The target is a transcriptional regulator of the MntR family from Lachnospiraceae. Its site is a mostly helical surface that mixes nonpolar and charged side chains, bordered by loops.

Target sequence: MDPARGPEFRRSGKKRMRRRRQKRKAGKRTAERKRGWEMKAYETHESEENYLESILMLSIDHRNVRAIDIANMLGFSKPSVSVALKRLREEGKVEVDERGFLSLTETGLKIAQSTYEKHLVLTDVLVALGVNAYTASQDACRIEHVLSPESFSKIKEYYHAHCKVEPKV

The starting design, an 81-residue helical minibinder: NSYKKQLKFLAKEAKRLAKGLTPEEYKIFKKEYKYPLKEYKKVMSGGGDEADAQIIITMFFLLILKYARAIRERKRAEREA

Folding the sequences together gives this model.
């Protein structure tokens, strides 16, 4: 007679099938519908940086920022945003007040400012190299989260020496 | 159509930021906003698809990114003065 764990082992196969069904739904859209914004946003430090950057950008002039604003900004579902914000709160990067308004902690703000600067600089460098603005922004969003501080520092030096000239008109 | 909701939000946010611009910044912003606004209206009226929408999403996002930084840095400088 099997041990008490026999039924659980058979149900393990069910759990794997449910996970495959979730992957199949995502997979149906993988080749055609994944975009830079959506491809970078997944349960990693890179994903967290996108949320923090978005809160910073939306917070200008004391705008009240809610989870739905982040979802609309990034094109994500509200349940996905809710999960990410919970993690960011637990990590001490985001605060949520009793009315649901988001703010960045000192730690969250530093990360958001760094990500924001990388996004601007990388986009401008790629455009200066002849990449169209759409492609440049998409690639910058992918690169900004994986770029070492050393590499970014050198890219920024290049940008200031060769690319930053005058206000755009 | 989630890309239309995103487009509408970003277009509105760019206009909100314009209220915080200096006259000099606003003059430049108006020139930069003209084309993506034209294309946005086409997409919202059914004249474009999701691929077209993604290009315009990117243009609005870049505008927001640029001018949110400009406003924040100016307000920081005002506090330090």
């Amino acid at each position: 007679m099997d041990p008490a764990r026999g039924p659980e082992f058979r149900r393990s196969g069910k759990k794997r099938m449910r996970r495959r069904r979730q992957k199949r739904k995502a997979g149906k859209r993988t080749a055609e519908r994944k975009r830079g914004w959506e491809m970078k946003a997944y349960e990693t430090h890179e994903s967290e940086e996108n949320y923090l950057e978005s809160i910073l950008m939306l917070s200008i002039d004391h705008r009240n920022v809610r989870a739905i604003d982040i979802a609309n900004m990034l094109g994500f579902s509200k349940p996905s945003v809710s999960v990410a914000l919970k993690r960011l709160r637990e990590e001490g990067k985001v605060e949520v007040d009793e009315r649901g308004f988001l703010s960045l902690t000192e730690t969250g703000l530093k990360i958001a400012q760094s990500t924001y600067e990388k996004h601007l600089v990388l986009t401008d460098v790629l455009v200066a190299l002849g990449v169209n603005a759409y492609t440049a922004s998409q690639d910058a969003c992918r690169i900004e989260h994986v770029l070492s501080p050393e590499s970014f520092s050198k890219i920024k030096e290049y940008y200031h020496a060769h690319c930053k000239v005058e206000p755009k008109v | 159509n989630s890309y239309k909701k995103q487009l509408k939000f970003l277009a509105k946010e760019a206009k909100r930021l314009a209220k915080g611009l200096t006259p000099e910044e606003y003059k430049i912003f108006k020139k930069e906003y003209k084309y993506p606004l034209k294309e946005y209206k086409k997409v919202m009226s059914g004249g474009g698809d999701e691929a077209d929408a993604q290009i315009i999403i990117t243009m609005f996002f870049l505008l927001i990114l640029k001018y949110a930084r400009a406003i924040r840095e100016r307000k920081r400088a005002e506090r330090e003065a």

The binder's first helix lies near target L58, R63 and M73, while its third runs across target M57, I60, Y116 and Y134. All structures and binding effects here are computed, and only experiments could confirm them.

The first variant carries I28L, in the binder's second helix, and computed binding is essentially unchanged. The isoleucine has no stable target contact, and the leucine only grazes P167, K168 and V169 at the target's tail. The starting design remains the current lead.

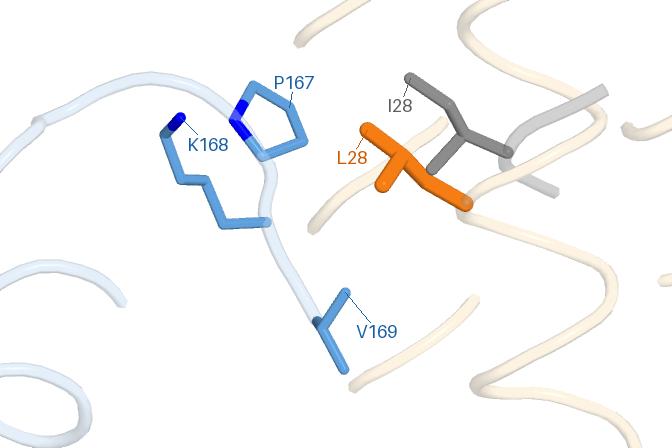
I28L near target P167, K168 and V169, with the old side chain gray, the new one orange and target residues blue. Only one of the repeated predictions is pictured each time, with dashes for its possible hydrogen bonds; the text follows the consensus of the predictions, so the two can differ.

With F9Y, in the first helix, computed binding goes down. The phenylalanine rests against target L58, D69, N72 and M73. Tyrosine adds only a hydroxyl, but this variant cannot be placed reliably on the target, so contacts offer no explanation. It is set aside.

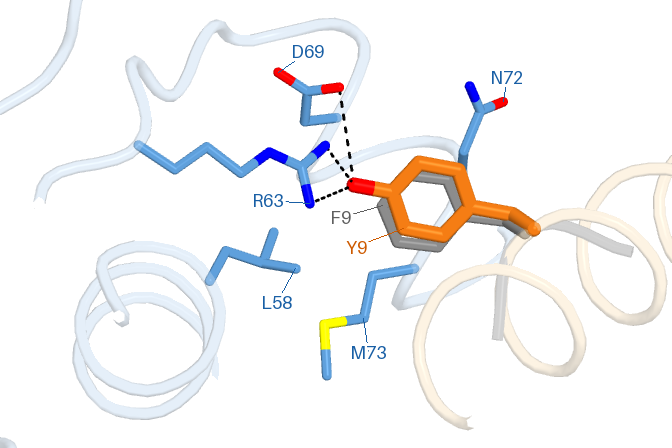
F9Y with target L58, R63, D69, N72 and M73.

Combining F9Y with the third-helix substitutions L62H and I64M is expected to enhance affinity. In a shifted pose, binder Y9 hydrogen-bonds to target R63 and D69. Position 62 leaves target S137 to pack against C141 and hydrogen-bond to E144, and binder M64 reaches target M73 as well as M57. Since F9Y alone is unfavorable, the gain seems to need one or both companions. This variant becomes the current lead.

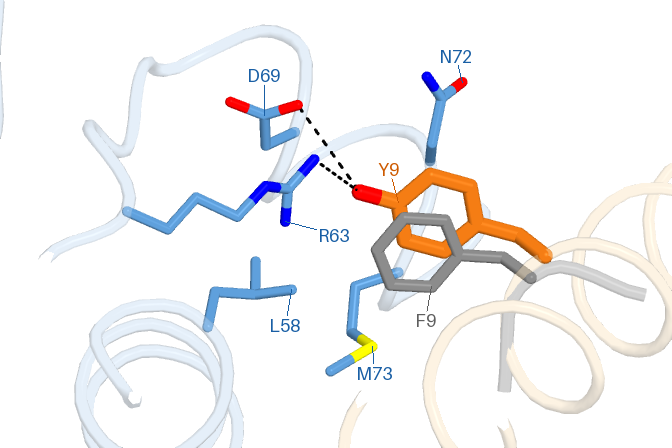
F9Y with target R63, D69, N72 and M73, the old binder overlaid on the new pose.

Q6M, in the first helix, sends computed binding sharply down. The glutamine hydrogen-bonds to the backbone of target M73 and L74. Methionine has similar reach but no amide to make those bonds, a likely cause of the loss, although the variant's own placement is uncertain.

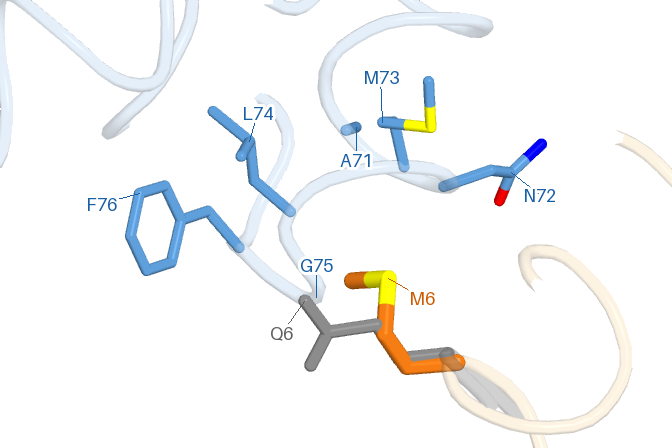
Q6M overlaid on the earlier pose, with target M73, L74 and G75.

L17Q, further along that helix, is expected to reduce affinity. Leucine's packing against target I60 gives way to a hydrogen bond with the backbone of target M57, and as the binder shifts, its R16 loses a bond to the backbone of target L58. The new polar contact apparently does not repay what is lost.

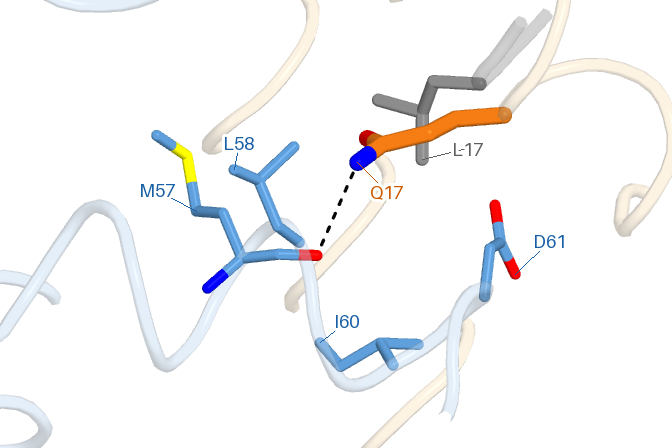
L17Q with target M57, L58, I60 and D61.

Computed binding goes up with F61Y, in the third helix. The phenylalanine packs against target N50, E53, S54, M57 and L74; the tyrosine settles against E53, M57 and M73 and hydrogen-bonds to E53. It plausibly suits this mixed surface by offering a ring to the methionines and a hydroxyl to the carboxylate. Although binder L17 slips off target I60, this variant becomes the current lead.

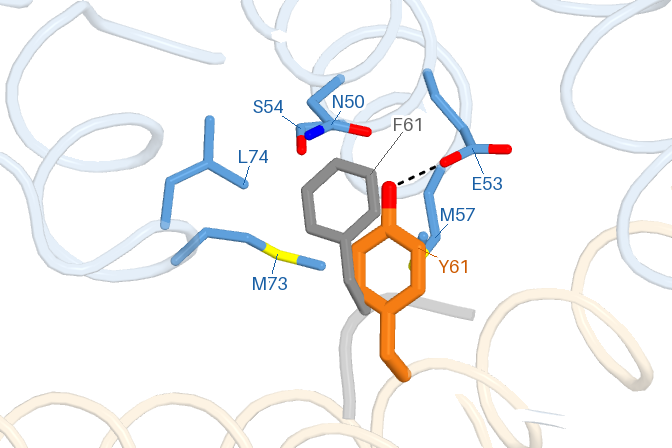
F61Y with target N50, E53, M57 and M73.

E50D shortens an acidic side chain in the third helix, and computed binding goes down. The pose shifts, but neither residue is in lasting contact with the target, so the contacts leave the drop unexplained.

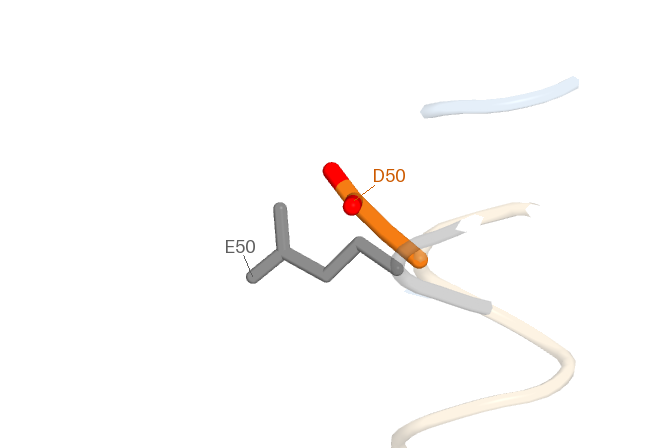
E50D, the old binder overlaid on the new pose, with no target residue near enough to draw.

Together, L10Y, I28K and I55V, one in each helix, are expected to reduce affinity. Binder Y10 keeps leucine's contact with target M73 and adds a bond to its backbone, position 28 stops grazing target V169, and position 55 stays on target Y134. Elsewhere, binder Y61 loses target M73 and binder Y67 loses target V169. The shifted pose may cost more than the added bond supplies.

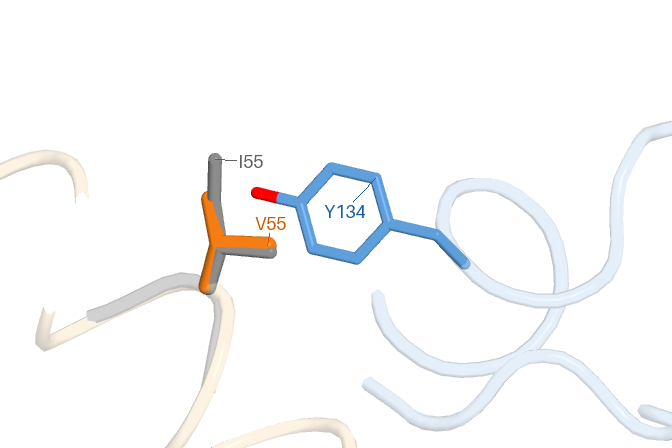
I55V with target Y134, the old binder overlaid on the new pose.

The next variant joins Y9I to the third-helix substitutions K66N and R69Y, and computed binding goes down. The binder adopts a different pose. Position 66 moves from target V169 to R10 and Y116, and position 69 from target L120 to L56, Q113 and Y116, both forming hydrogen bonds. Binder I9, however, retains only target N72, losing tyrosine's bond to D69 and its packing on M73, which may outweigh the new contacts.

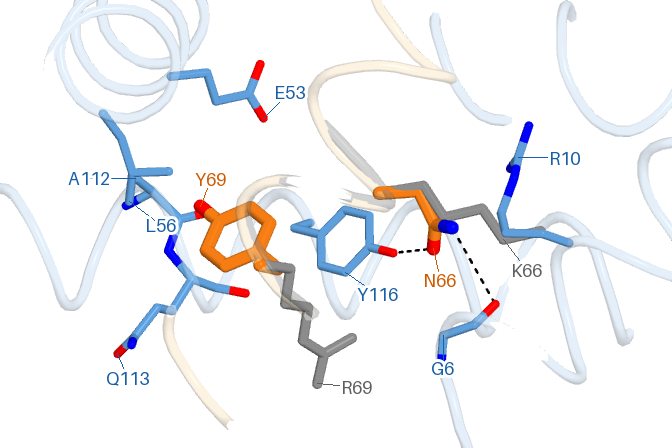
R69Y and K66N with target R10, L56, Q113 and Y116, the old binder overlaid on the new pose.

A large reduction in affinity is expected from Y9L, E13H and H62Y. In the current lead, binder Y9 and H62 hydrogen-bond to target D69 and H119 respectively, and E13 of the binder's first helix forms a salt bridge with target R63. All these polar pairings are put at risk, but with no dependable structure for the variant, the cause remains open.

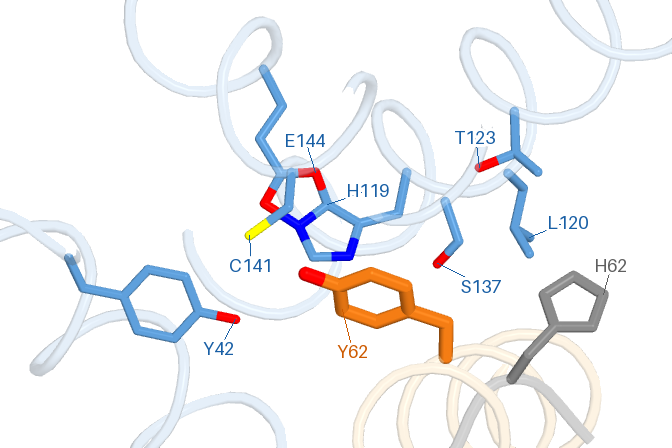
H62Y with target H119, T123, S137, C141 and E144.

With Q6L, computed binding goes down steeply, and no reliable pose emerges. Like methionine, leucine cannot reproduce glutamine's side-chain bonds to the backbone of target M73 and L74. Both substitutions are tested alone, which strengthens the inference that the amide matters.

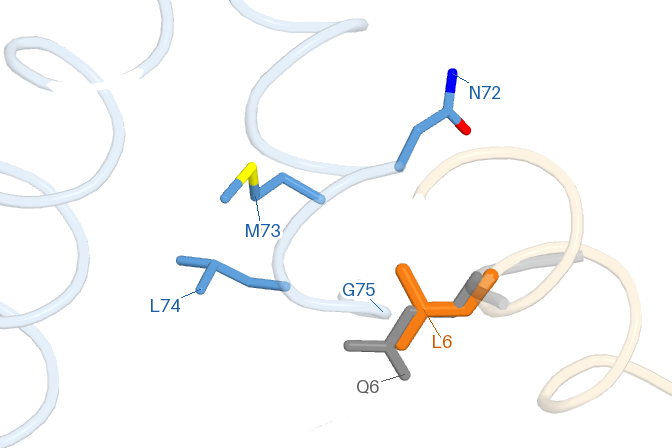
Q6L overlaid on the earlier pose, with target N72, M73, L74 and G75.

T58N, R69V, A70L and R72Y, all in the third helix, are together expected to enhance affinity. Position 58 moves from target S137 and Q138 to C141, position 69 moves from target L120 to Y116, and position 70 lets go of target V169. Where binder R72 only skims the surface, Y72 lies against target L109 and Q113. Binder Y61 also gains a bond to the backbone of target N50. Uncharged side chains may fit this fairly nonpolar patch better than the arginines, though no substitution is isolated. All four enter the current lead.

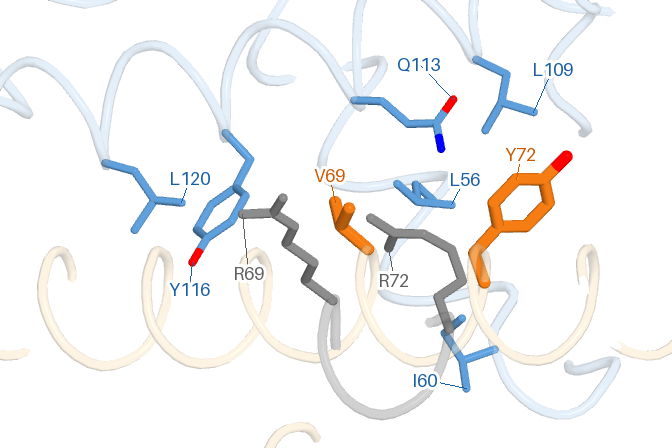
R72Y and R69V with target L109, Q113, Y116 and L120.

Under Y3E, K41E and K66A, computed binding goes far down. Binder positions 3 and 41, in the first and second helices, have no stable target contact before or after, and position 66 still touches target Y116. The contacts explain little, though binder Q6 loses its packing on target M73 and binder L17 slides from target M57 to I60. The move toward negative charge might be unwelcome near the site's acidic residues.

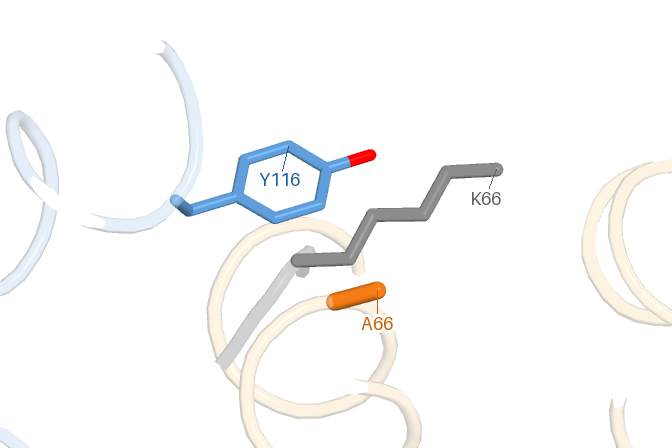
K66A with target Y116.

The combination of E13I, Y61H and M64I is expected to reduce affinity greatly. Binder I13 packs against target L58 and M73 but cannot form the salt bridge to R63. Binder H61 keeps the bond to target E53 but loses the one to N50, and both it and binder I64 lose target M73. Lost charge pairing and shorter reach could each contribute.

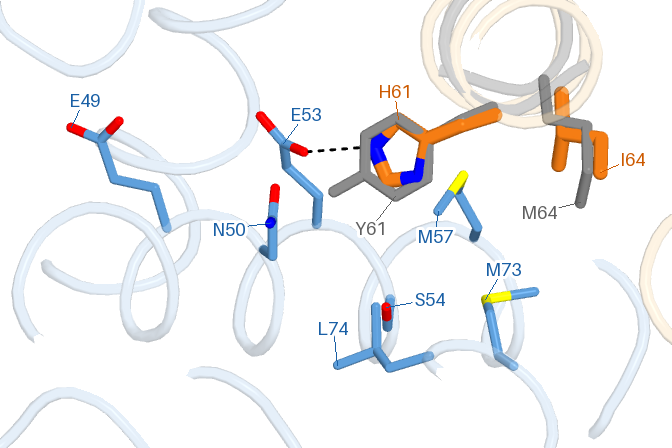
Y61H and M64I with target N50, E53, M57 and M73.

For E13W, R16I, A68K and Y72N, computed binding goes down by a wide margin. Tryptophan adds packing on target I60 but gives up the salt bridge to R63, while isoleucine removes arginine's bonds to the backbone of target M57, L58 and I60. In the third helix, binder K68 trades target I60 for L56 and a backbone bond to S59, and binder N72 loses target L109 and Q113. The losses are too entangled to blame one substitution.

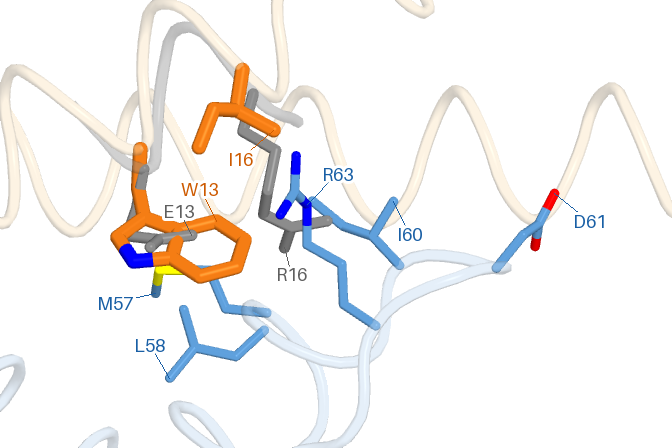
R16I and E13W with target M57, L58, I60 and R63.

A variant with K5L, M59L and A68K is expected to reduce affinity sharply. In the current lead, binder K5 brushes target N72, binder M59 rests on target Y134, and binder A68 fits against target M57 and I60. The new pose is uncertain. Both variants containing A68K fare badly, suggesting that lysine is too bulky or too charged here, but it is never tested alone.

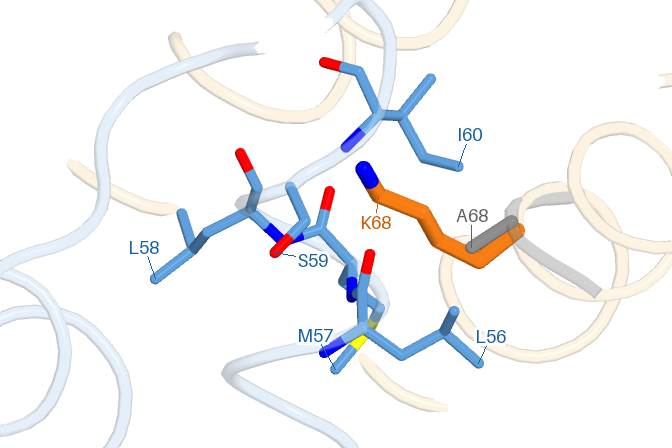
A68K overlaid on the earlier pose, with target L56, M57, S59 and I60.

L17M leaves computed binding about level. Methionine keeps leucine's contact with target M57 and adds I60, while binder R16 exchanges its backbone hydrogen bonds for a salt bridge with target D61. The gains and losses may cancel, and the current lead keeps its leucine.

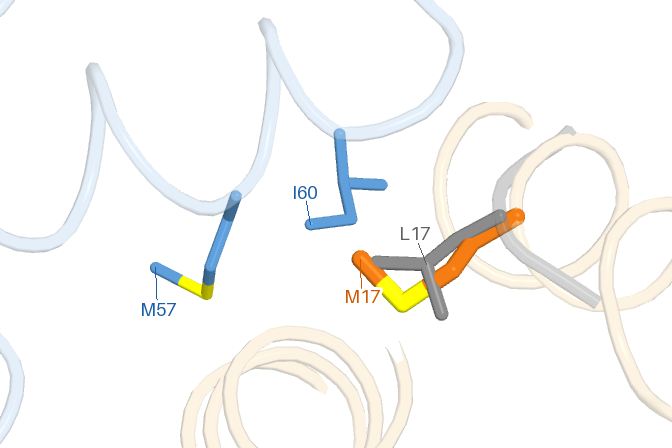
L17M with target M57 and I60, the old binder overlaid on the new pose.

E50D, now made in a later background, has no appreciable effect on computed binding and is not kept. Again neither residue holds a target contact, although binder Y72 picks up target L56. Its earlier drop suggests that the effect of a substitution can depend on the sequence around it.

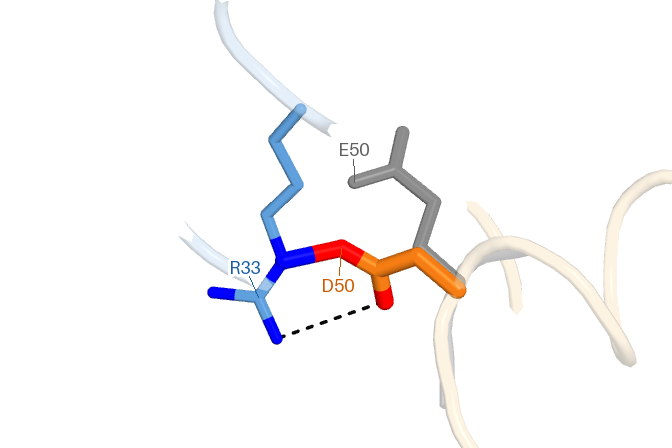
E50D with target R33, the old binder overlaid on the new pose.

The best design overall carries F9Y, T58N, F61Y, L62H, I64M, R69V, A70L and R72Y. Its computed binding is far above that of the start, and its interface is predicted with confidence.

Final sequence: NSYKKQLKYLAKEAKRLAKGLTPEEYKIFKKEYKYPLKEYKKVMSGGGDEADAQIIINMFYHLMLKYAVLIYERKRAEREA

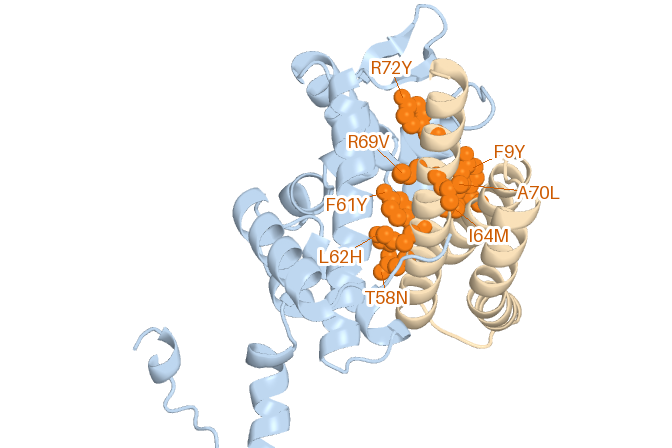
The final complex, with the target pale blue, the binder pale orange and side chains that differ from the start as orange spheres.

On the binder's first helix, the predictions favor polar groups matched to specific partners: glutamine at 6 for the backbone of target M73 and L74, glutamate at 13 for target R63, and arginine at 16 for the backbone around target L58. Tyrosine at 9 pairs with target R63 and D69, but is favored only alongside other substitutions. Position 17 does best with a nonpolar leucine or methionine.

On the third helix, they favor tyrosine at 61 for target E53 and the nearby methionines, histidine at 62 for target E144, and methionine at 64 across target M57 and M73. A small alanine at 68 faces target M57 and I60, while valine at 69 and tyrosine at 72 cover target Y116, L109 and Q113. The evidence is cleanest at binder positions 6, 17 and 61; the other preferences rest on grouped substitutions. The predictions argue against a nonpolar residue at 6 or glutamine at 17 and, more tentatively, against removing the charges at 13 and 16, placing lysine at 68, or making the binder more acidic.